# Mutating a minibinder against molybdenum cofactor biosynthesis protein B

Target, molybdenum cofactor biosynthesis protein B from Bacilli: MSRACILTVSDTRDLNTDKSGKLIAERLQHHGVTVMARHVVIDDIVDIQQQFLTFEQLGPDLIITNGGTGIAQRDVTITALTPLLPTMIPGFGEAFRELSFAEIGTRALASKAEAGFNNRNQLCYCLPGSTNACQTALDRLILPEFEHLLFERHK

Starting minibinder, 94 residues: MTVRQALRKQIKKETLELLEEGSEESNKIIRVLAYLAVAISPLPEDFTVEQFLEAFRKLVEKDPDLRETAEKERFKEIFRKLLKVIVEQREKNQ

Predicted structure:
Amino acid sequence: MSRACILTVSDTRDLNTDKSGKLIAERLQHHGVTVMARHVVIDDIVDIQQQFLTFEQLGPDLIITNGGTGIAQRDVTITALTPLLPTMIPGFGEAFRELSFAEIGTRALASKAEAGFNNRNQLCYCLPGSTNACQTALDRLILPEFEHLLFERHK
Amino acid sequence: MTVRQALRKQIKKETLELLEEGSEESNKIIRVLAYLAVAISPLPEDFTVEQFLEAFRKLVEKDPDLRETAEKERFKEIFRKLLKVIVEQREKNQ
Repeated sequence: MSRACILTVSDTRDLNTDKSGKLIAERLQHHGVTVMARHVVIDDIVDIQQQFLTFEQLGPDLIITNGGTGIAQRDVTITALTPLLPTMIPGFGEAFRELSFAEIGTRALASKAEAGFNNRNQLCYCLPGSTNACQTALDRLILPEFEHLLFERHK
Repeated sequence: MTVRQALRKQIKKETLELLEEGSEESNKIIRVLAYLAVAISPLPEDFTVEQFLEAFRKLVEKDPDLRETAEKERFKEIFRKLLKVIVEQREKNQ
């Protein structure tokens, strides 16, 4: 059974108001994935890195982040995590953008999603903060394929 | 400010400078700094140099890749700045 940690990056939300983190947890649990931990951090590079590495040490198969992937100056999640993800999966971002264009048109330009493996070969997804974006990524991209990606990485 | 706050501020400054470079070597140093920020989290807010060095020693003892990067001169220059911040902040707080 796969195990996951969920990180929400937000200056304004906490665990009680974090709709996107809750949606991610519910979708994972419905798929039979154990959610080991959820946490919310502010949009700060060091806070994001610290919590991501804390999750890394728990030994999950998956770490899923949401928030902080837009084009605003405070959107620093991908910047913070890229040094911690030495093996990126560029096709994930490409697939997410294709689906996002189909749903919201050119507004997809202002939002990013990425995937990769960290130094412990855990599979990491960085998603936008909106519940719609999280739902699309989970239902259409993550849940259908994450087990195969993990299998390919650990082969 | 506490010693922990001062050190985290310096770690952030160094991380931002390294991110501007964007090299694989810079990313390895960022990784050591990120793990160090985790390692100091359980220490008292005004931790001593001795407590800091023990946390760092334990960190690099467990992970050969972190240890390899920590032995590079570029990291040692940064590490000396971190030690200076701790010493100076402890002196201010006395």

The site on the target comprises loop residue Asp44, a helical stretch from Ile45 to Gln57, and a neighboring patch of Thr79, Pro83, Leu84 and Asn119. The binder meets it with helices 1 and 2. All structures and outcomes here are computational predictions, untested by experiment.

Each mutant is built on and compared with the template, meaning the best design so far. Mutations are always in the binder, and target residues are identified as such.

## Ala34 to Met

Ala34, in helix 2, rests against target Gln49. With Met there, the modelled interface deteriorates sharply, and no reliable binding pose emerges. There are no new contacts to inspect, but a plausible inference is that the long side chain lacks room.

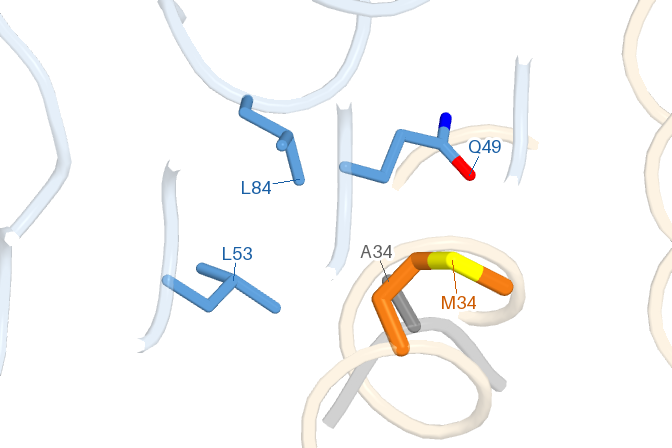
Ala34 to Met beside target Gln49, Leu53 and Leu84, with the old side chain gray, the new one orange and target residues blue. These views use one predicted model apiece and draw its polar contacts as dashes; only those that persist from model to model count as bonds in the text.

## Ile30 to Thr and Ala34 to His

In helix 2, Ile30 touches target Pro83 and Ala34 touches target Gln49. This mutant scores far below the template.

His34 hydrogen bonds to target Gln49 and reaches target Val46 and Leu53, while Thr30 leaves the proline. Arg31 gains a salt bridge to target Glu56, but Arg8 loses its own to target Asp47. A bulkier residue 34 may shift the binder, though the two mutations cannot be judged separately.

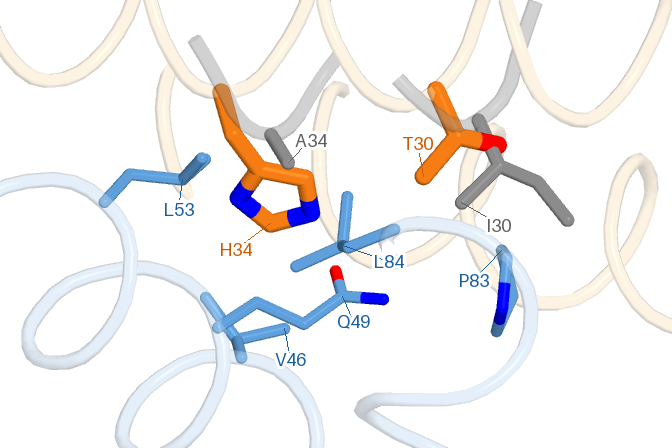
Ile30 to Thr and Ala34 to His, with target Val46, Gln49, Leu53 and Pro83.

## Lys12 to Arg

Lys12, in helix 1, forms a salt bridge with target Asp44 and lies against target Val46. The swap is predicted to be neutral, so Lys stays. Arg keeps both contacts, suggesting that either long, positive side chain can serve.

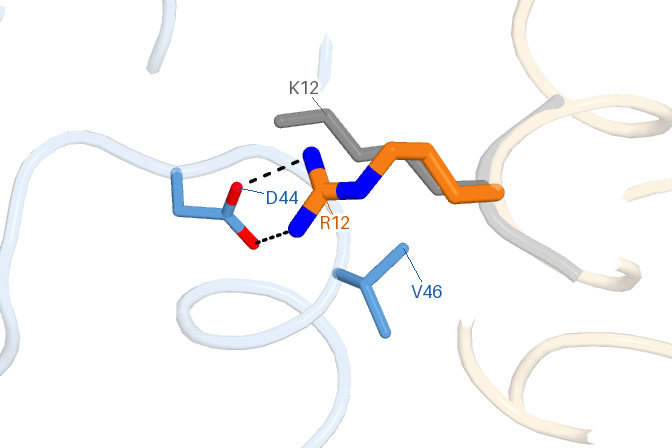
Lys12 to Arg, with target Asp44 and Val46.

## Arg8 to Val and Lys12 to Asn

Arg8, in helix 1, pairs with target Asp47 and hydrogen bonds to target Gln50, while Lys12 pairs with target Asp44. Replacing both is strongly disfavored by the calculation. Val8 makes no stable contact, and Asn12 retains only target Val46. Losing both salt bridges is the likely cause.

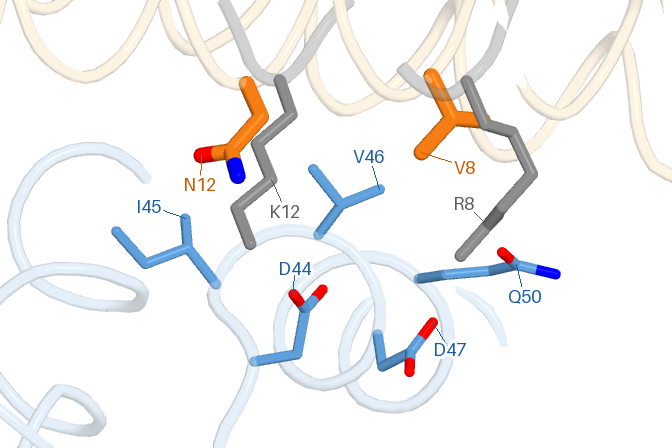
Arg8 to Val and Lys12 to Asn, with target Asp44, Val46, Asp47 and Gln50.

## Arg31 to Phe

Arg31, in helix 2, hydrogen bonds to the backbone of target Pro83 and leans on target Leu84 and Asn119. The mutant scores about level with the template and is not kept. Phe preserves the packing without the hydrogen bond, so that bond appears dispensable.

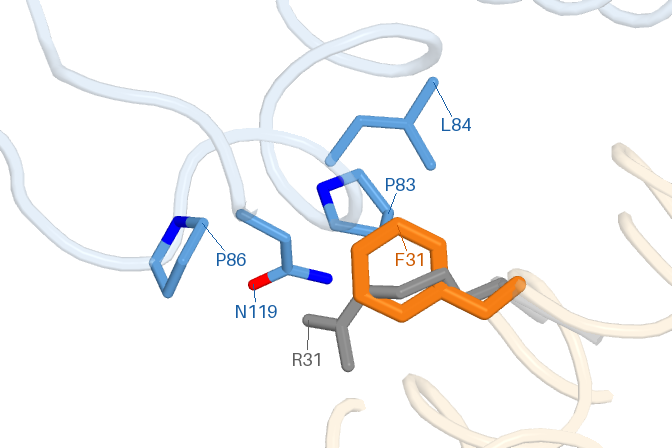
Arg31 to Phe, with target Pro83, Leu84 and Asn119.

## Leu16 to Glu and Tyr35 to Gln

Leu16, in helix 1, only grazes target Ile45. Tyr35, in helix 2, lies on target Leu53 and hydrogen bonds to target Glu56. The modelled interface improves, and this mutant becomes the template.

Glu16 remains marginal, and Gln35 keeps the leucine contact without the hydrogen bond. Arg31 also loses its bond to the target backbone. These contacts do not explain the gain, and neither mutation can be credited alone.

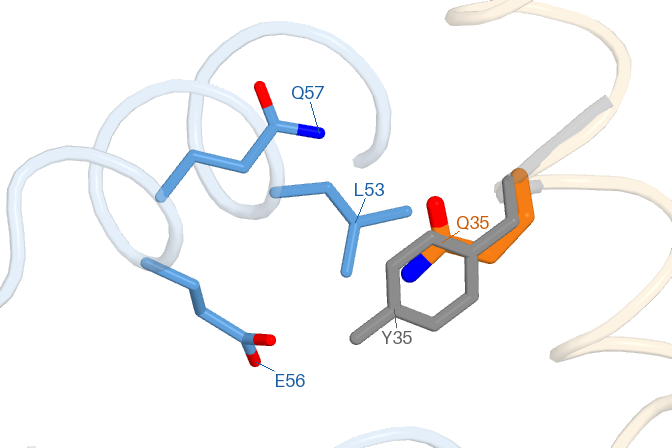
Tyr35 to Gln, with target Leu53, Glu56 and Gln57.

## Arg8 to His and Glu16 to Pro

Arg8 engages target Asp47 and Gln50, whereas Glu16 just brushes target Ile45. The modelled interaction gets much weaker.

His8 loses the salt bridge and hardly reaches the glutamine, and Pro16 has no lasting contact. Histidine is shorter than arginine and mostly uncharged, and proline tends to disrupt helices, so either could contribute.

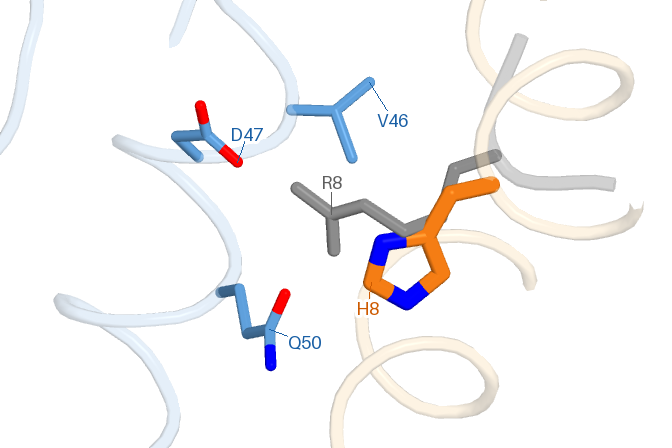
Arg8 to His, with target Val46, Asp47 and Gln50.

## Lys12 to Leu

Lys12 lies against target Asp44 and Val46, pairing its charge with the aspartate. The mutation is predicted to be deleterious. Leu contacts target Ile45 and Val46, but this hydrophobic packing apparently cannot replace the salt bridge. That fits the earlier tolerance for Arg.

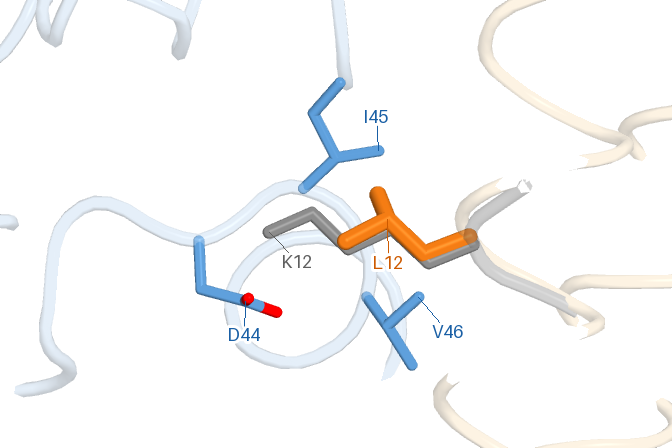
Lys12 to Leu, with target Asp44, Ile45 and Val46.

## Ala37 to Val

Ala37, in helix 2, scarcely reaches target Val46 and Gln50. Val is favored by the calculation and joins the template. It packs against both residues, and Leu19 gains contact with target Ile45. The two extra methyl groups probably fill space that alanine leaves empty.

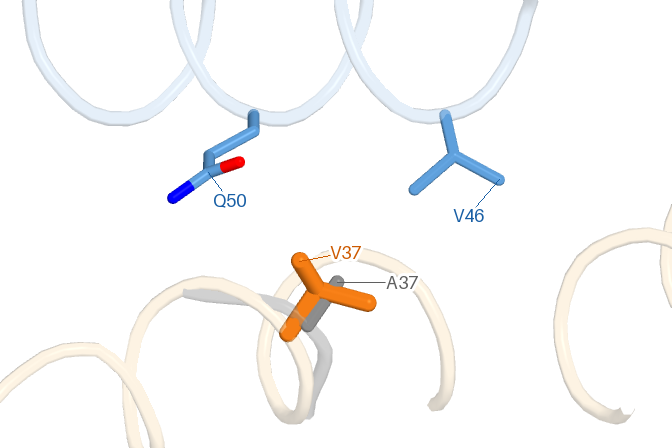
Ala37 to Val, with target Val46 and Gln50.

## Arg8 to Met and Thr15 to Tyr

Arg8 bonds to target Asp47 and Gln50, and Thr15, also in helix 1, lightly touches target Ile45 and Gln49. The pair scores far below the template.

Tyr15 contacts target Ile45 and Val46 and hydrogen bonds to target Gln49, while Met8 touches only target Val46. Several packing contacts elsewhere disappear. The missing charge, crowding by tyrosine, or both may outweigh the additions.

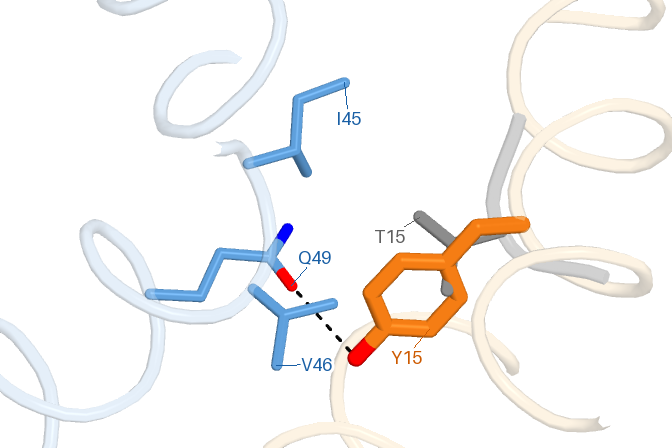
Thr15 to Tyr, with target Ile45, Val46 and Gln49.

## Ala34 to Asp and Gln35 to Arg

These helix 2 neighbors sit against target Gln49 and Leu53, respectively. The modelled interface deteriorates severely, and the binder cannot be placed with confidence. Asp may be too large and too costly to bury, consistent with the other mutants at 34, but Arg35 could also contribute.

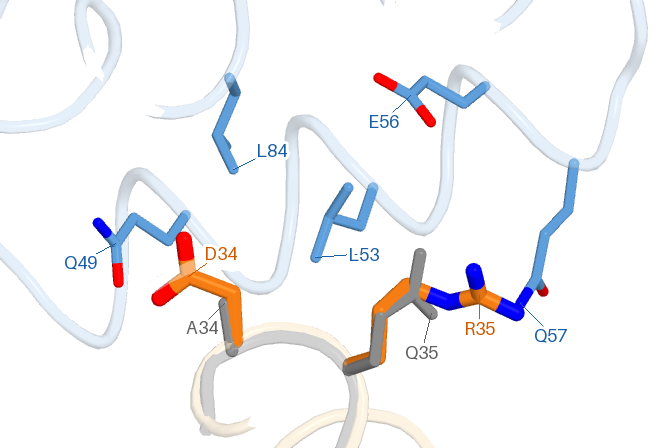
Ala34 to Asp and Gln35 to Arg laid onto the template's pose, with target Gln49, Leu53 and Glu56.

## Leu19 to Ala and Val37 to Tyr

Leu19, in helix 1, covers target Ile45, Thr79 and Pro83, and Val37 meets target Val46 and Gln50. Together the mutations are predicted to be neutral, and neither is kept.

Ala19 only skims the threonine, Tyr37 keeps both partners, and Arg8 trades its hydrogen bond for an added salt bridge to target Asp44. Gains and losses may cancel, so neither mutation is necessarily neutral alone.

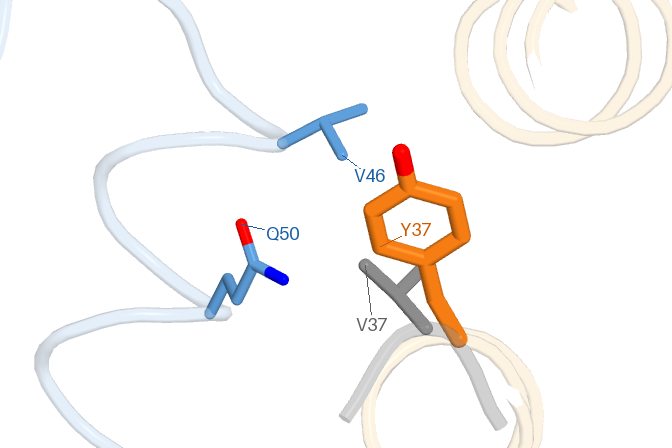
Val37 to Tyr, with target Val46 and Gln50.

## Arg31 to Gly

In this template, Arg31 rests on target Leu84 and Asn119. Removing its side chain leaves the modelled interaction about as strong, and the template stands. Gly retains only a faint contact with the leucine, suggesting that packing here contributes little.

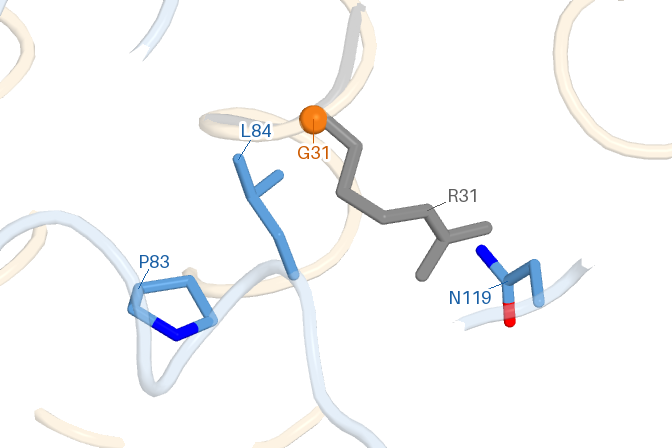
Arg31 to Gly, with target Pro83, Leu84 and Asn119.

## Arg8 to Glu

Arg8 supplies the salt bridge to target Asp47 and the hydrogen bond to target Gln50. Reversing its charge is predicted to be strongly deleterious.

Glu8 finds no steady partner and is probably repelled by the aspartate. This single mutation shows that a change at position 8 is enough to cause a large predicted loss.

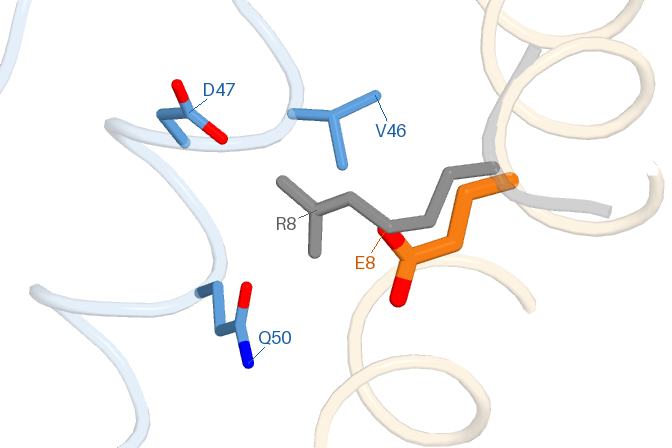
Arg8 to Glu, with target Val46, Asp47 and Gln50.

## Asn27 to Arg and Arg31 to Ser

Asn27, in helix 2, touches target Pro83, and Arg31 touches target Leu84 and Asn119. The calculation has no clear preference, so the template is retained. Arg27 adds a hydrogen bond to the proline's backbone, while Ser31 nearly loses contact. This part of the interface seems permissive.

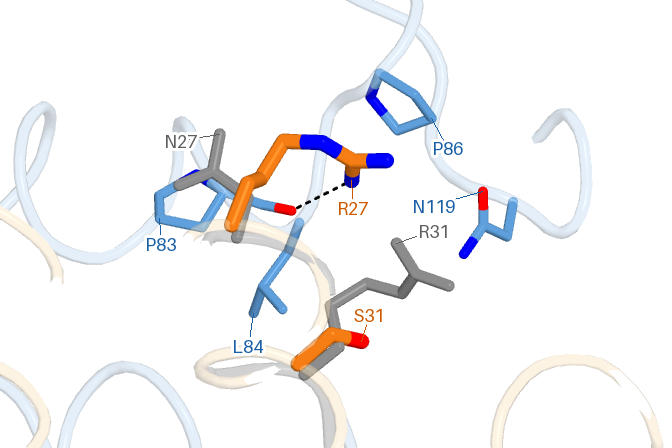
Asn27 to Arg and Arg31 to Ser, with target Pro83, Leu84 and Asn119.

## Arg8 to Gln and Ile30 to Asn

Arg8 reaches target Asp47 and Gln50, and Ile30 lies against target Pro83. This mutant is heavily disfavored by the calculation.

Asn30 keeps the proline contact and hydrogen bonds to target Gln49, but Gln8 makes no persistent contact. Losing Arg8 is the likelier cause, although a cost from the polar residue at 30 cannot be excluded.

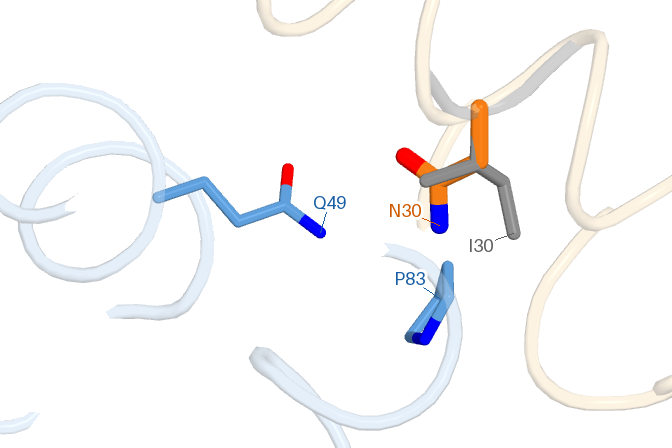
Ile30 to Asn, with target Gln49 and Pro83.

## The resulting design

The best design carries Leu16 to Glu, Tyr35 to Gln and Ala37 to Val. It scores far above the start, and its interface is predicted with confidence.

Final sequence: MTVRQALRKQIKKETEELLEEGSEESNKIIRVLAQLVVAISPLPEDFTVEQFLEAFRKLVEKDPDLRETAEKERFKEIFRKLLKVIVEQREKNQ

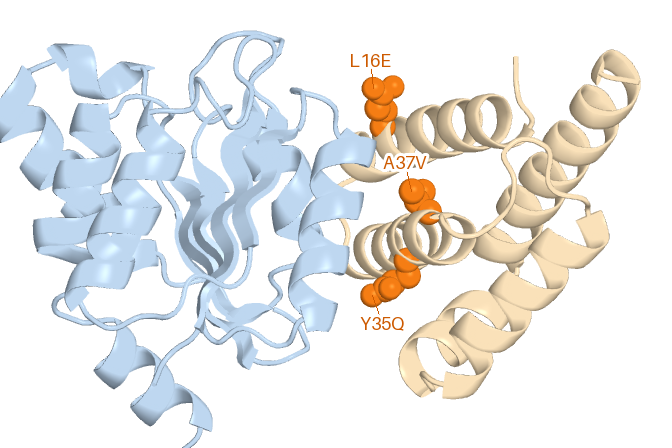
The final complex, with the target pale blue, the binder pale orange and side chains that differ from the start as orange spheres.

## What this target wants from a binder

The predictions favor long, positive side chains on helix 1 facing the target's aspartates: Arg8 for target Asp47, and Lys or Arg at 12 for target Asp44. Every mutant lacking Arg8 scores far below its template, though only Glu is tested alone.

On helix 2, they favor a small Ala34 against target Gln49 and the somewhat larger Val37 against target Val46 and Gln50. Gln35 and Val38 cover target Leu53, with Gln35 favored only as tested, alongside Glu16. Leu19, Asn27 and Ile30 surround target Pro83, although their individual importance is unresolved. Position 31 accepts side chains as different as Phe and Gly.

The predictions argue against removing either positive charge or putting a larger residue at 34, even when the mutant gains packing or hydrogen bonds in exchange.